The binder covers an extended surface of the alphaproteobacterial chaperone modulatory protein CbpM: the N-terminal tail, the edge of the strand that follows it, a largely hydrophobic patch on neighbouring strands, and a rim of helical residues, several of them charged.

Target sequence: MAAITHVFTIARVAELLGEDEDWLREISVEMEPEDGIISVYSIGDDYTPAFTDFGIDNLRQLVDIYKEDAKQLAAAPDKTKQRP

Starting 93-residue minibinder: GARYRLLIAKENPFLSVRNLDDPDAPAIVINLAEEDPNSYGGYYAFDREGMSEREALEEARDVLEYMRDNPEEFGVDEEVVERMIEAVEALLQ

Structure prediction before any mutation:
């Protein structure tokens, strides 16, 4: 039997990461198949994103990047108030 | 033959068989609970090459039978898997 890959839908990944599903859907748009994202297709053209273990790891890294950027913006001095 | 992706939900009565070489072809989908596949959470994915559509369905049946026979290895509900085998067999008639 060929290799079996376990994938988790974005709803399940949102639960695993403790993040908002719609937000994860937005940031995952930049992921490509080689990053561990695949589509679960249903009847017609409907689909949902799903993630391998590698995809979850990559998505976590994106989450960390976006949260660190938000943290830096909130913690940084307001540079617009310091401009002449 | 073509490259096929088989998706089997871990604990829900869902299977899809998609021809990866023909993006315009609709996937073959069995979804006996008729719920949103996103809500099912976990799937096993299998990629196969050099298959006809019928061969991909036969492979899906063979995989389901193996999972039924080894439910602890896959963490599956045997009753759900048996319902899916019956559904695939109906398509193969």
């Amino acid at each position: 039997m060929a290799a079996i890959t376990h994938v988790f839908t974005i709803a399940r990944v949102a639960e695993l990461l403790g993040e908002d599903e719609d937000w994860l859907r937005e940031i995952s748009v930049e992921m490509e198949p080689e990053d561990g994202i695949i589509s679960v297709y249903s009847i017609g053209d409907d689909y949902t994103p799903a993630f391998t273990d590698f995809g979850i790891d990559n998505l976590r890294q994106l989450v960390d990047i976006y949260k660190e950027d938000a943290k830096q913006l909130a913690a940084a001095p307001d540079k617009t108030k310091q401009r002449p | 033959g073509a490259r096929y992706r088989l998706l089997i939900a871990k604990e829900n009565p869902f299977l899809s068989v998609r021809n990866l070489d023909d993006p315009d072809a609709p996937a073959i989908v069995i979804n006996l609970a008729e719920e949103d596949p996103n809500s099912y959470g976990g799937y096993y994915a299998f990629d196969r090459e050099g298959m006809s559509e019928r061969e991909a369905l036969e492979e899906a049946r063979d995989v389901l039978e193996y999972m039924r026979d080894n439910p602890e290895e896959f963490g599956v509900d045997e009753e759900v898997v048996e319902r899916m085998i019956e559904a695939v067999e109906a398509l193969l008639q």

The binder's fourth strand pairs with the target backbone at Thr5 and Val7, while its first three strands lie against target Ile38 and Val40 to Ile43. All structures and binding changes here are computed, not measured. Each mutant alters the parent, the best binder up to that point.

## Mutant 1: G42Q/A45Y/F74Y

Binder Gly42 grazes target His6 and Val7, Ala45 pairs with the target's Thr5 backbone, and Phe74 rests on target Ile4. Computed binding goes up, and this mutant becomes the parent. Gln42 reaches target Phe8, Tyr45 adds packing on target Thr5, Val7 and Ile38, and Tyr74 keeps the old contact. The broader packing probably helps, though no single mutation can be credited.

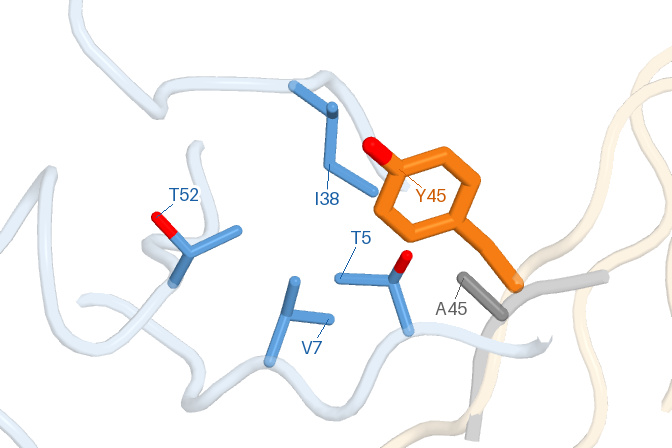
A45Y, with the old side chain gray, the new one orange, and target Thr5, Val7 and Ile38 blue. In every panel, a dashed line is a polar contact in that particular model; only those that persist from model to model count as bonds in the text.

## Mutant 2: L7E/Y43L

Binder Leu7 and Tyr43 both touch target Val40, and Tyr43 also meets target Thr9 and the Val7 backbone. Predicted binding is sharply reduced. The binder cannot be placed reliably, perhaps because glutamate brings a charge into a hydrophobic patch.

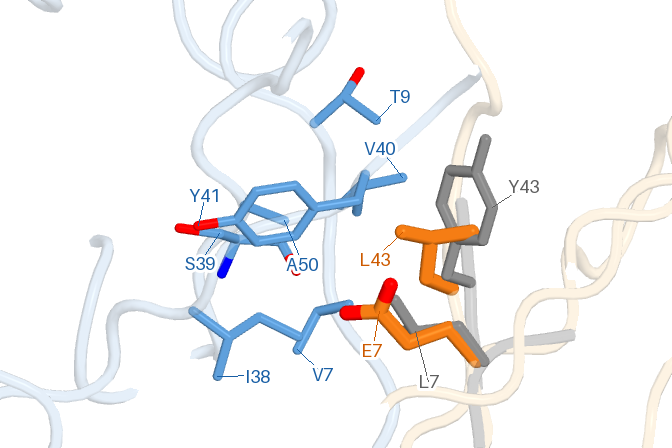
L7E/Y43L overlaid on the parent's pose, near target Val7, Thr9 and Val40.

## Mutant 3: V29W

Val29, in the binder's third strand, sits against target Ser42. Tryptophan brings a large predicted loss. No dependable complex emerges, and the bulky ring may simply lack room.

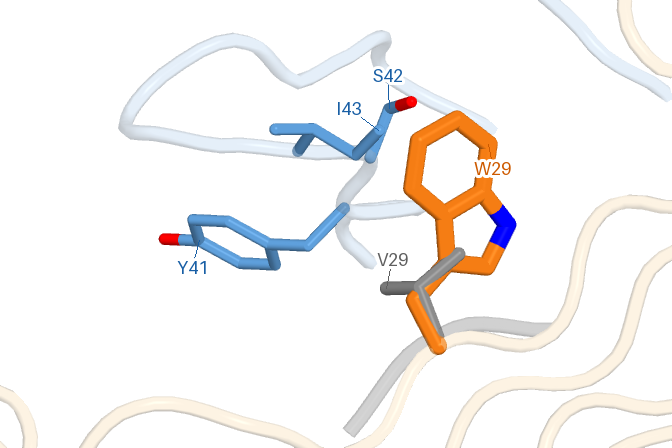
V29W overlaid on the parent's pose, beside target Tyr41, Ser42 and Ile43.

## Mutant 4: L7I/Y43R

Binder Leu7 and Tyr43, which share target Val40, become isoleucine and arginine. Computed binding goes down steeply. The binding geometry is uncertain; a charge beside the target valine is a plausible cause, but the isoleucine may contribute.

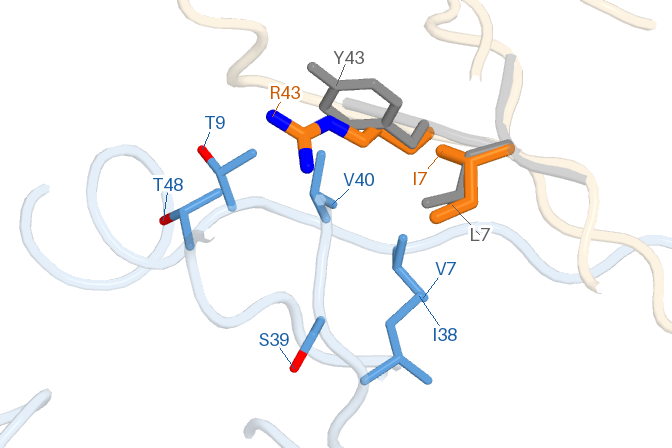
L7I/Y43R overlaid on the parent's pose, near target Thr9, Ile38 and Val40.

## Mutant 5: Q42E/Y45A

Binder Gln42 lies on target Phe8, and Tyr45 covers target Thr5, Val7 and Ile38. The pair of mutations is predicted to boost binding and is carried forward. Glu42 retains that Phe8 contact, packs and hydrogen-bonds with target His6, and forms a salt bridge with target Arg12. Ala45 keeps the backbone pairing. Charge complementarity likely drives the gain, although removing the tyrosine could also help.

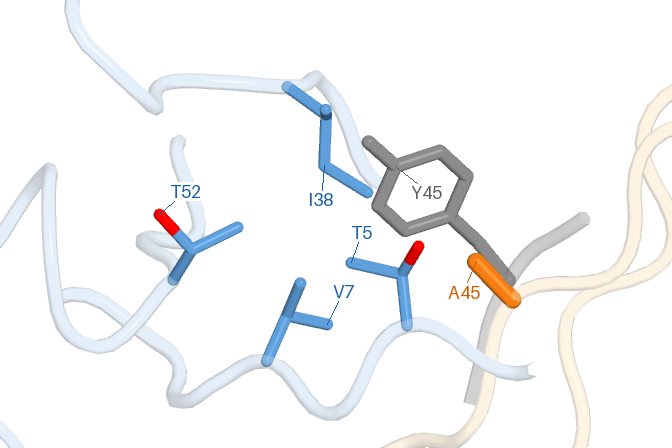
Y45A beside target Thr5, Val7 and Ile38.

## Mutant 6: Y43L

Binder Tyr43 pairs with the backbone of target Val7 and leans on target Thr9 and Val40. Predicted binding is improved, making this the new parent. Leu43 preserves the pairing and packs against target Val7, while binder Asn38 loses a hydrogen bond to target Thr9. A smaller aliphatic side chain seems to fit better, which points to L7E as the likely problem in mutant 2.

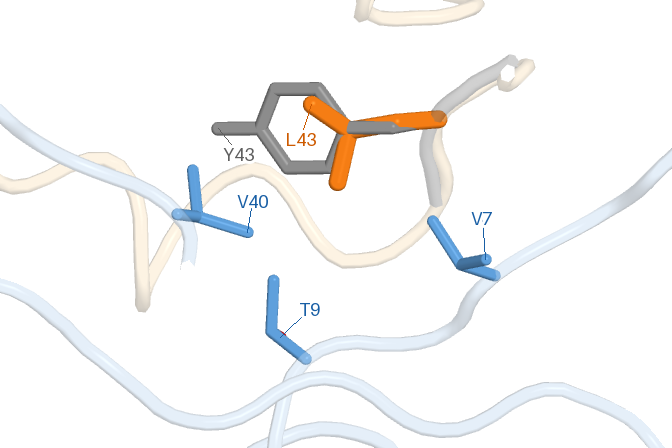
Y43L among target Val7, Thr9 and Val40.

## Mutant 7: R18I/G41F/A45T

Binder Arg18 lies against target Tyr41, while Gly41 and Ala45 make backbone hydrogen bonds to target Thr9 and Thr5, respectively. The combination is predicted to diminish binding greatly. It yields no trustworthy pose. A large ring in place of a loop glycine is one suspect, but the three effects cannot be separated.

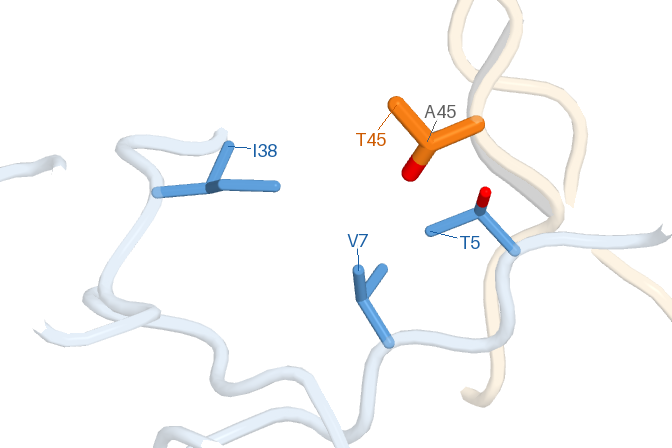
A45T overlaid on the parent's pose, near target Thr5, Val7 and Ile38.

## Mutant 8: N38S

From a binder loop, Asn38 hydrogen-bonds to target Thr9, Ala11, Glu21 and Thr48. Serine gives a predicted loss. Its backbone still bonds to target Thr9 and it still touches Thr48, but the other hydrogen bonds disappear, probably because serine is too short to span the site.

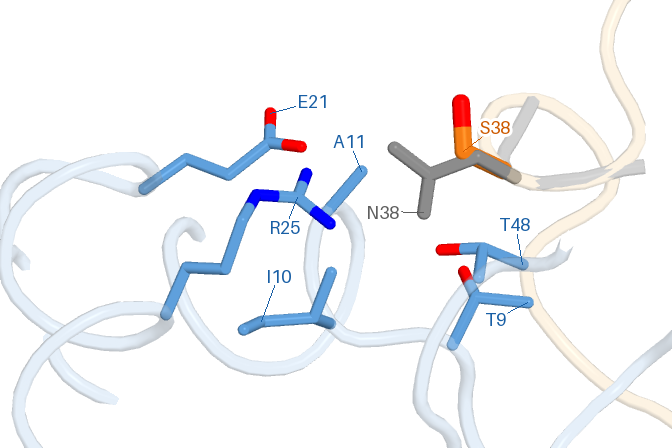
N38S with target Thr9, Ala11, Glu21 and Thr48.

## Mutant 9: L7Y/F14Y/E73S

Binder Leu7 and Phe14 both contact target Val40, Leu7 also reaches target Ile38, and Glu73 only brushes target Met1. Computed binding goes down markedly. Both tyrosines keep their packing and add hydrogen bonds to the target backbone at Ser39 and Tyr41, while Ser73 makes no lasting contact. These contacts do not explain the loss, though crowding or the cost of burying hydroxyl groups might.

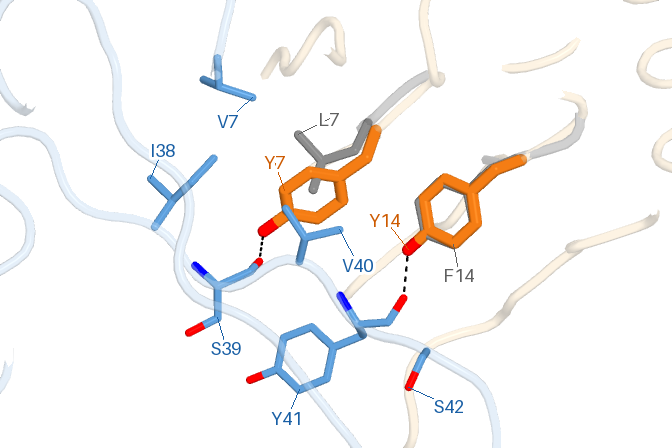
L7Y/F14Y against target Ile38, Ser39, Val40 and Tyr41.

## Mutant 10: G41I

Binder Gly41 pairs with the backbone of target Thr9. With isoleucine there, predicted binding is greatly reduced. The pairing survives and Ile41 even reaches target Arg12, so the contacts offer no explanation. The loop may need a conformation that glycine adopts more easily, which would also fit mutant 7.

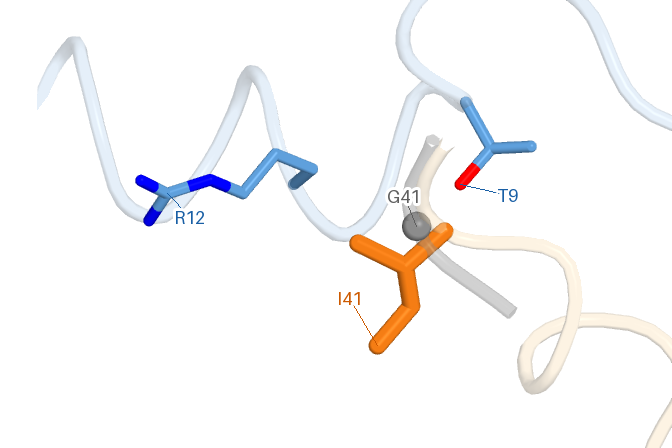
G41I near target Thr9 and Arg12.

## Mutant 11: P37G

Pro37, in the same binder loop, rests on target Ser42. The result is a large predicted loss. The binder's placement becomes uncertain, possibly because glycine removes both the ring's packing and the rigidity that positions binder Asn38.

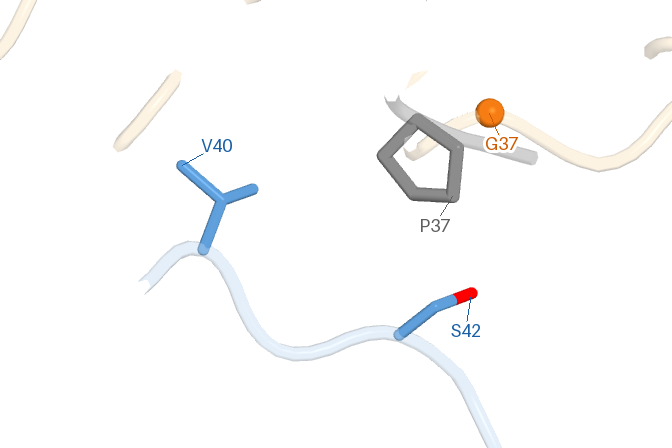
P37G near target Val40 and Ser42.

## Mutant 12: L7V

Leu7, in the binder's first strand, spans target Ile38 and Val40. Valine produces a predicted gain and is kept. It touches only target Val40, but binder Ser16 now hydrogen-bonds to the target's Tyr41 backbone, and binder Leu43 adds packing on target Thr9 and Val40. Binder Tyr74 leaves target Ile4. The shorter side chain may let the surrounding surfaces settle closer together.

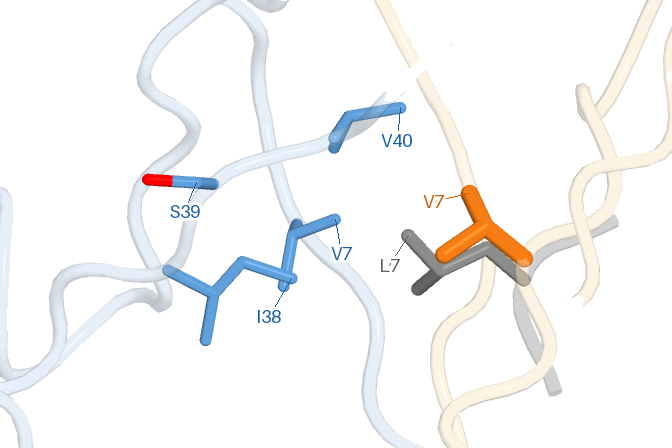
L7V beside target Val7, Ile38 and Val40.

## Mutant 13: F14L/E42A

Binder Phe14 covers target Val40, and Glu42 engages target His6, Phe8 and Arg12. Together the mutations are predicted to diminish binding severely. Leu14 scarcely reaches the target, Ala42 retains only target Phe8, and binder Ser16 loses its hydrogen bond. Weaker packing and the missing polar contacts may both contribute.

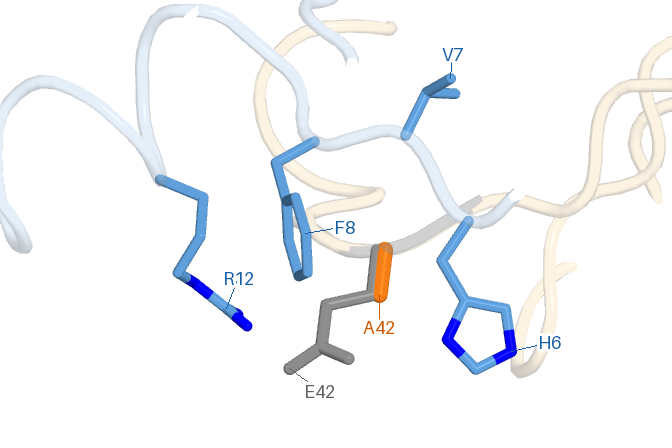
E42A with target His6, Phe8 and Arg12.

## Mutant 14: N38D

Binder Asn38, bonded to target Thr9, Ala11, Glu21 and Thr48, becomes aspartate. Predicted binding is essentially unchanged, and the parent stays. Asp38 gains hydrogen bonds to target Thr9 and Ile10 and a salt bridge with target Arg25, but trades the Glu21 bond for a close approach of like charges. These effects may cancel.

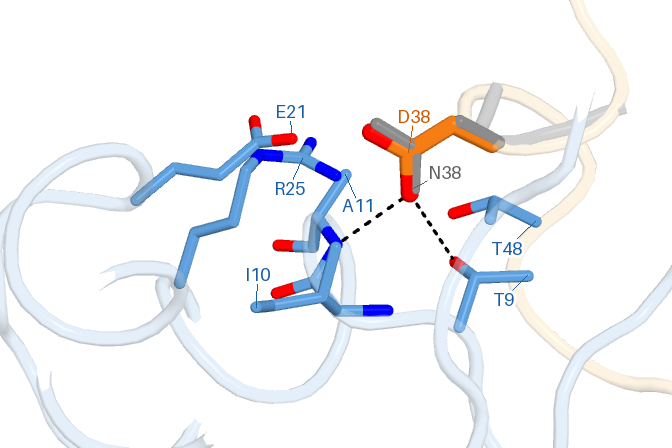
N38D among target Thr9, Ile10, Glu21 and Arg25.

## Mutant 15: R18V/R48V

Binder Arg18 contacts target Tyr41, while Arg48 touches target Ala2 and bonds to the Ala3 backbone. Computed binding holds about level, so neither mutation is kept. Val18 maintains the packing, whereas Val48 nearly loses contact. New packing of binder Phe46 and Tyr74 on the target's tail may compensate.

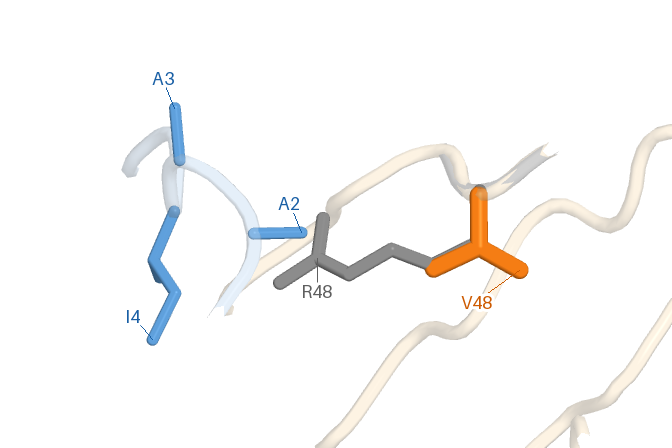
R48V beside target Ala2, Ala3 and Ile4.

## Mutant 16: D62T/Y66R

In the binder's first helix, Tyr66 packs against target Met1 and Asp62 skims it. There is no appreciable predicted gain or loss, and the parent is retained. Thr62 has no stable contact and Arg66 only grazes target Ile4, suggesting that these contacts with the tip of the tail matter little.

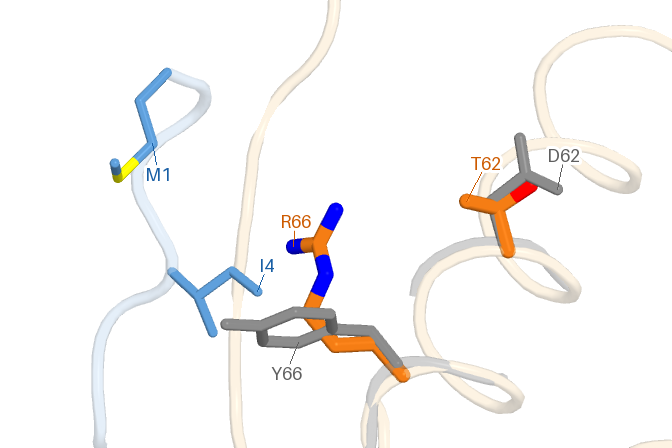
D62T/Y66R near target Met1 and Ile4.

## Mutant 17: N38Y/L43Y/Y44N

Binder Asn38 holds the polar network around target Thr48, Leu43 contacts target Val7, Thr9 and Val40, and Tyr44 lies on target Ile4 and His6. Computed binding goes down sharply. No reliable pose is found. Crowding at position 38, reversal of the favorable Y43L and loss of the ring at 44 could each play a part.

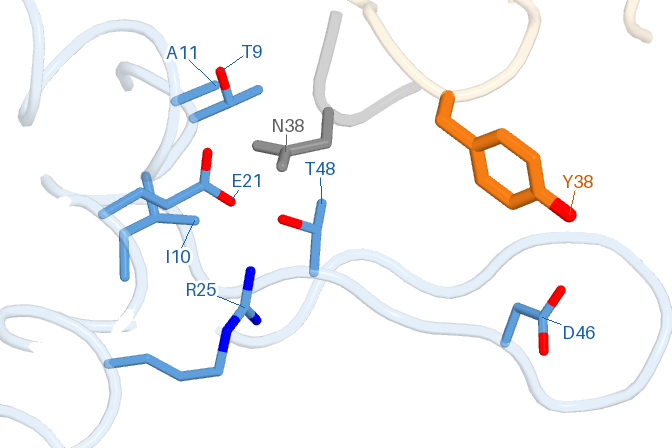
N38Y overlaid on the parent's pose, near target Ala11, Glu21 and Thr48.

## Mutant 18: R18L

Arg18, in the binder's second strand, lies along target Tyr41. Predicted binding is about the same with leucine, which is not adopted. Leu18 makes the same contact, as valine did, so the charge appears dispensable.

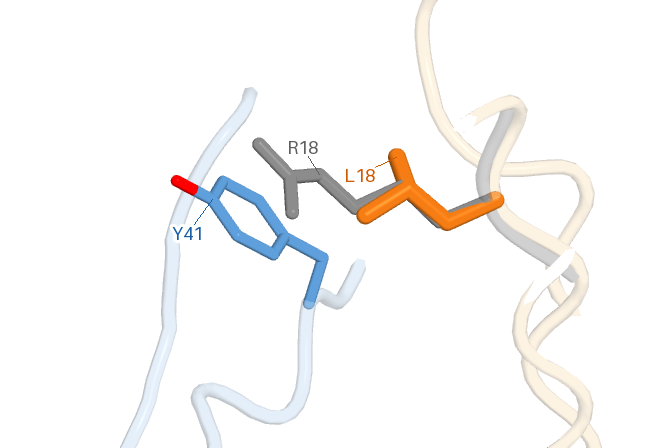
R18L against target Tyr41.

## The final design

Mutant 12 is the best design overall, with a large predicted gain over the start. It carries L7V/G42E/Y43L/F74Y, of which F74Y is never tested alone.

Final sequence: GARYRLVIAKENPFLSVRNLDDPDAPAIVINLAEEDPNSYGELYAFDREGMSEREALEEARDVLEYMRDNPEEYGVDEEVVERMIEAVEALLQ

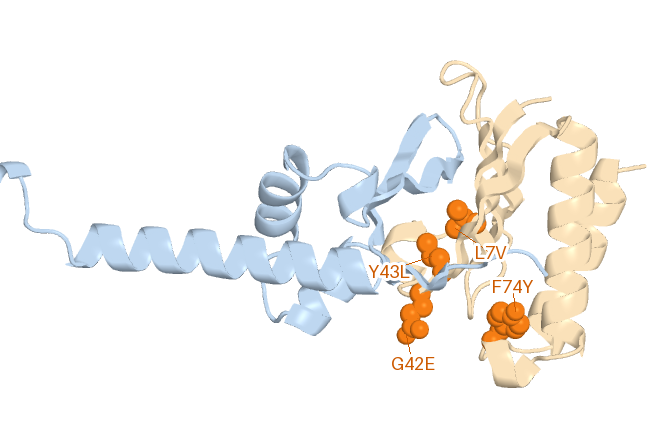
The final complex, with the target pale blue, the binder pale orange, and side chains that differ from the start as orange spheres.

## What the target wants from a binder

The predictions favor backbone pairing of binder positions 41, 43 and 45 with target Thr9, Val7 and Thr5. Along that edge, the best design places glutamate at 42 to meet target His6 and Arg12, and aromatic rings at 44 and 46 over target Ile4. Around target Val40, the favored side chains are nonpolar and closely fitted: valine at 7, leucine at 43 and probably phenylalanine at 14. The binder loop does best with Pro37, Gly41 and a hydrogen-bonding asparagine or aspartate at 38. Binder positions 18, 48, 62 and 66 are more tolerant.

The predictions argue against bulk at binder positions 29 and 41, glycine at 37, a shortened side chain at 38 and, less certainly, charges or extra bulk beside target Val40. Added contacts alone do not ensure a predicted gain, and both single mutations that improve computed binding make a side chain smaller.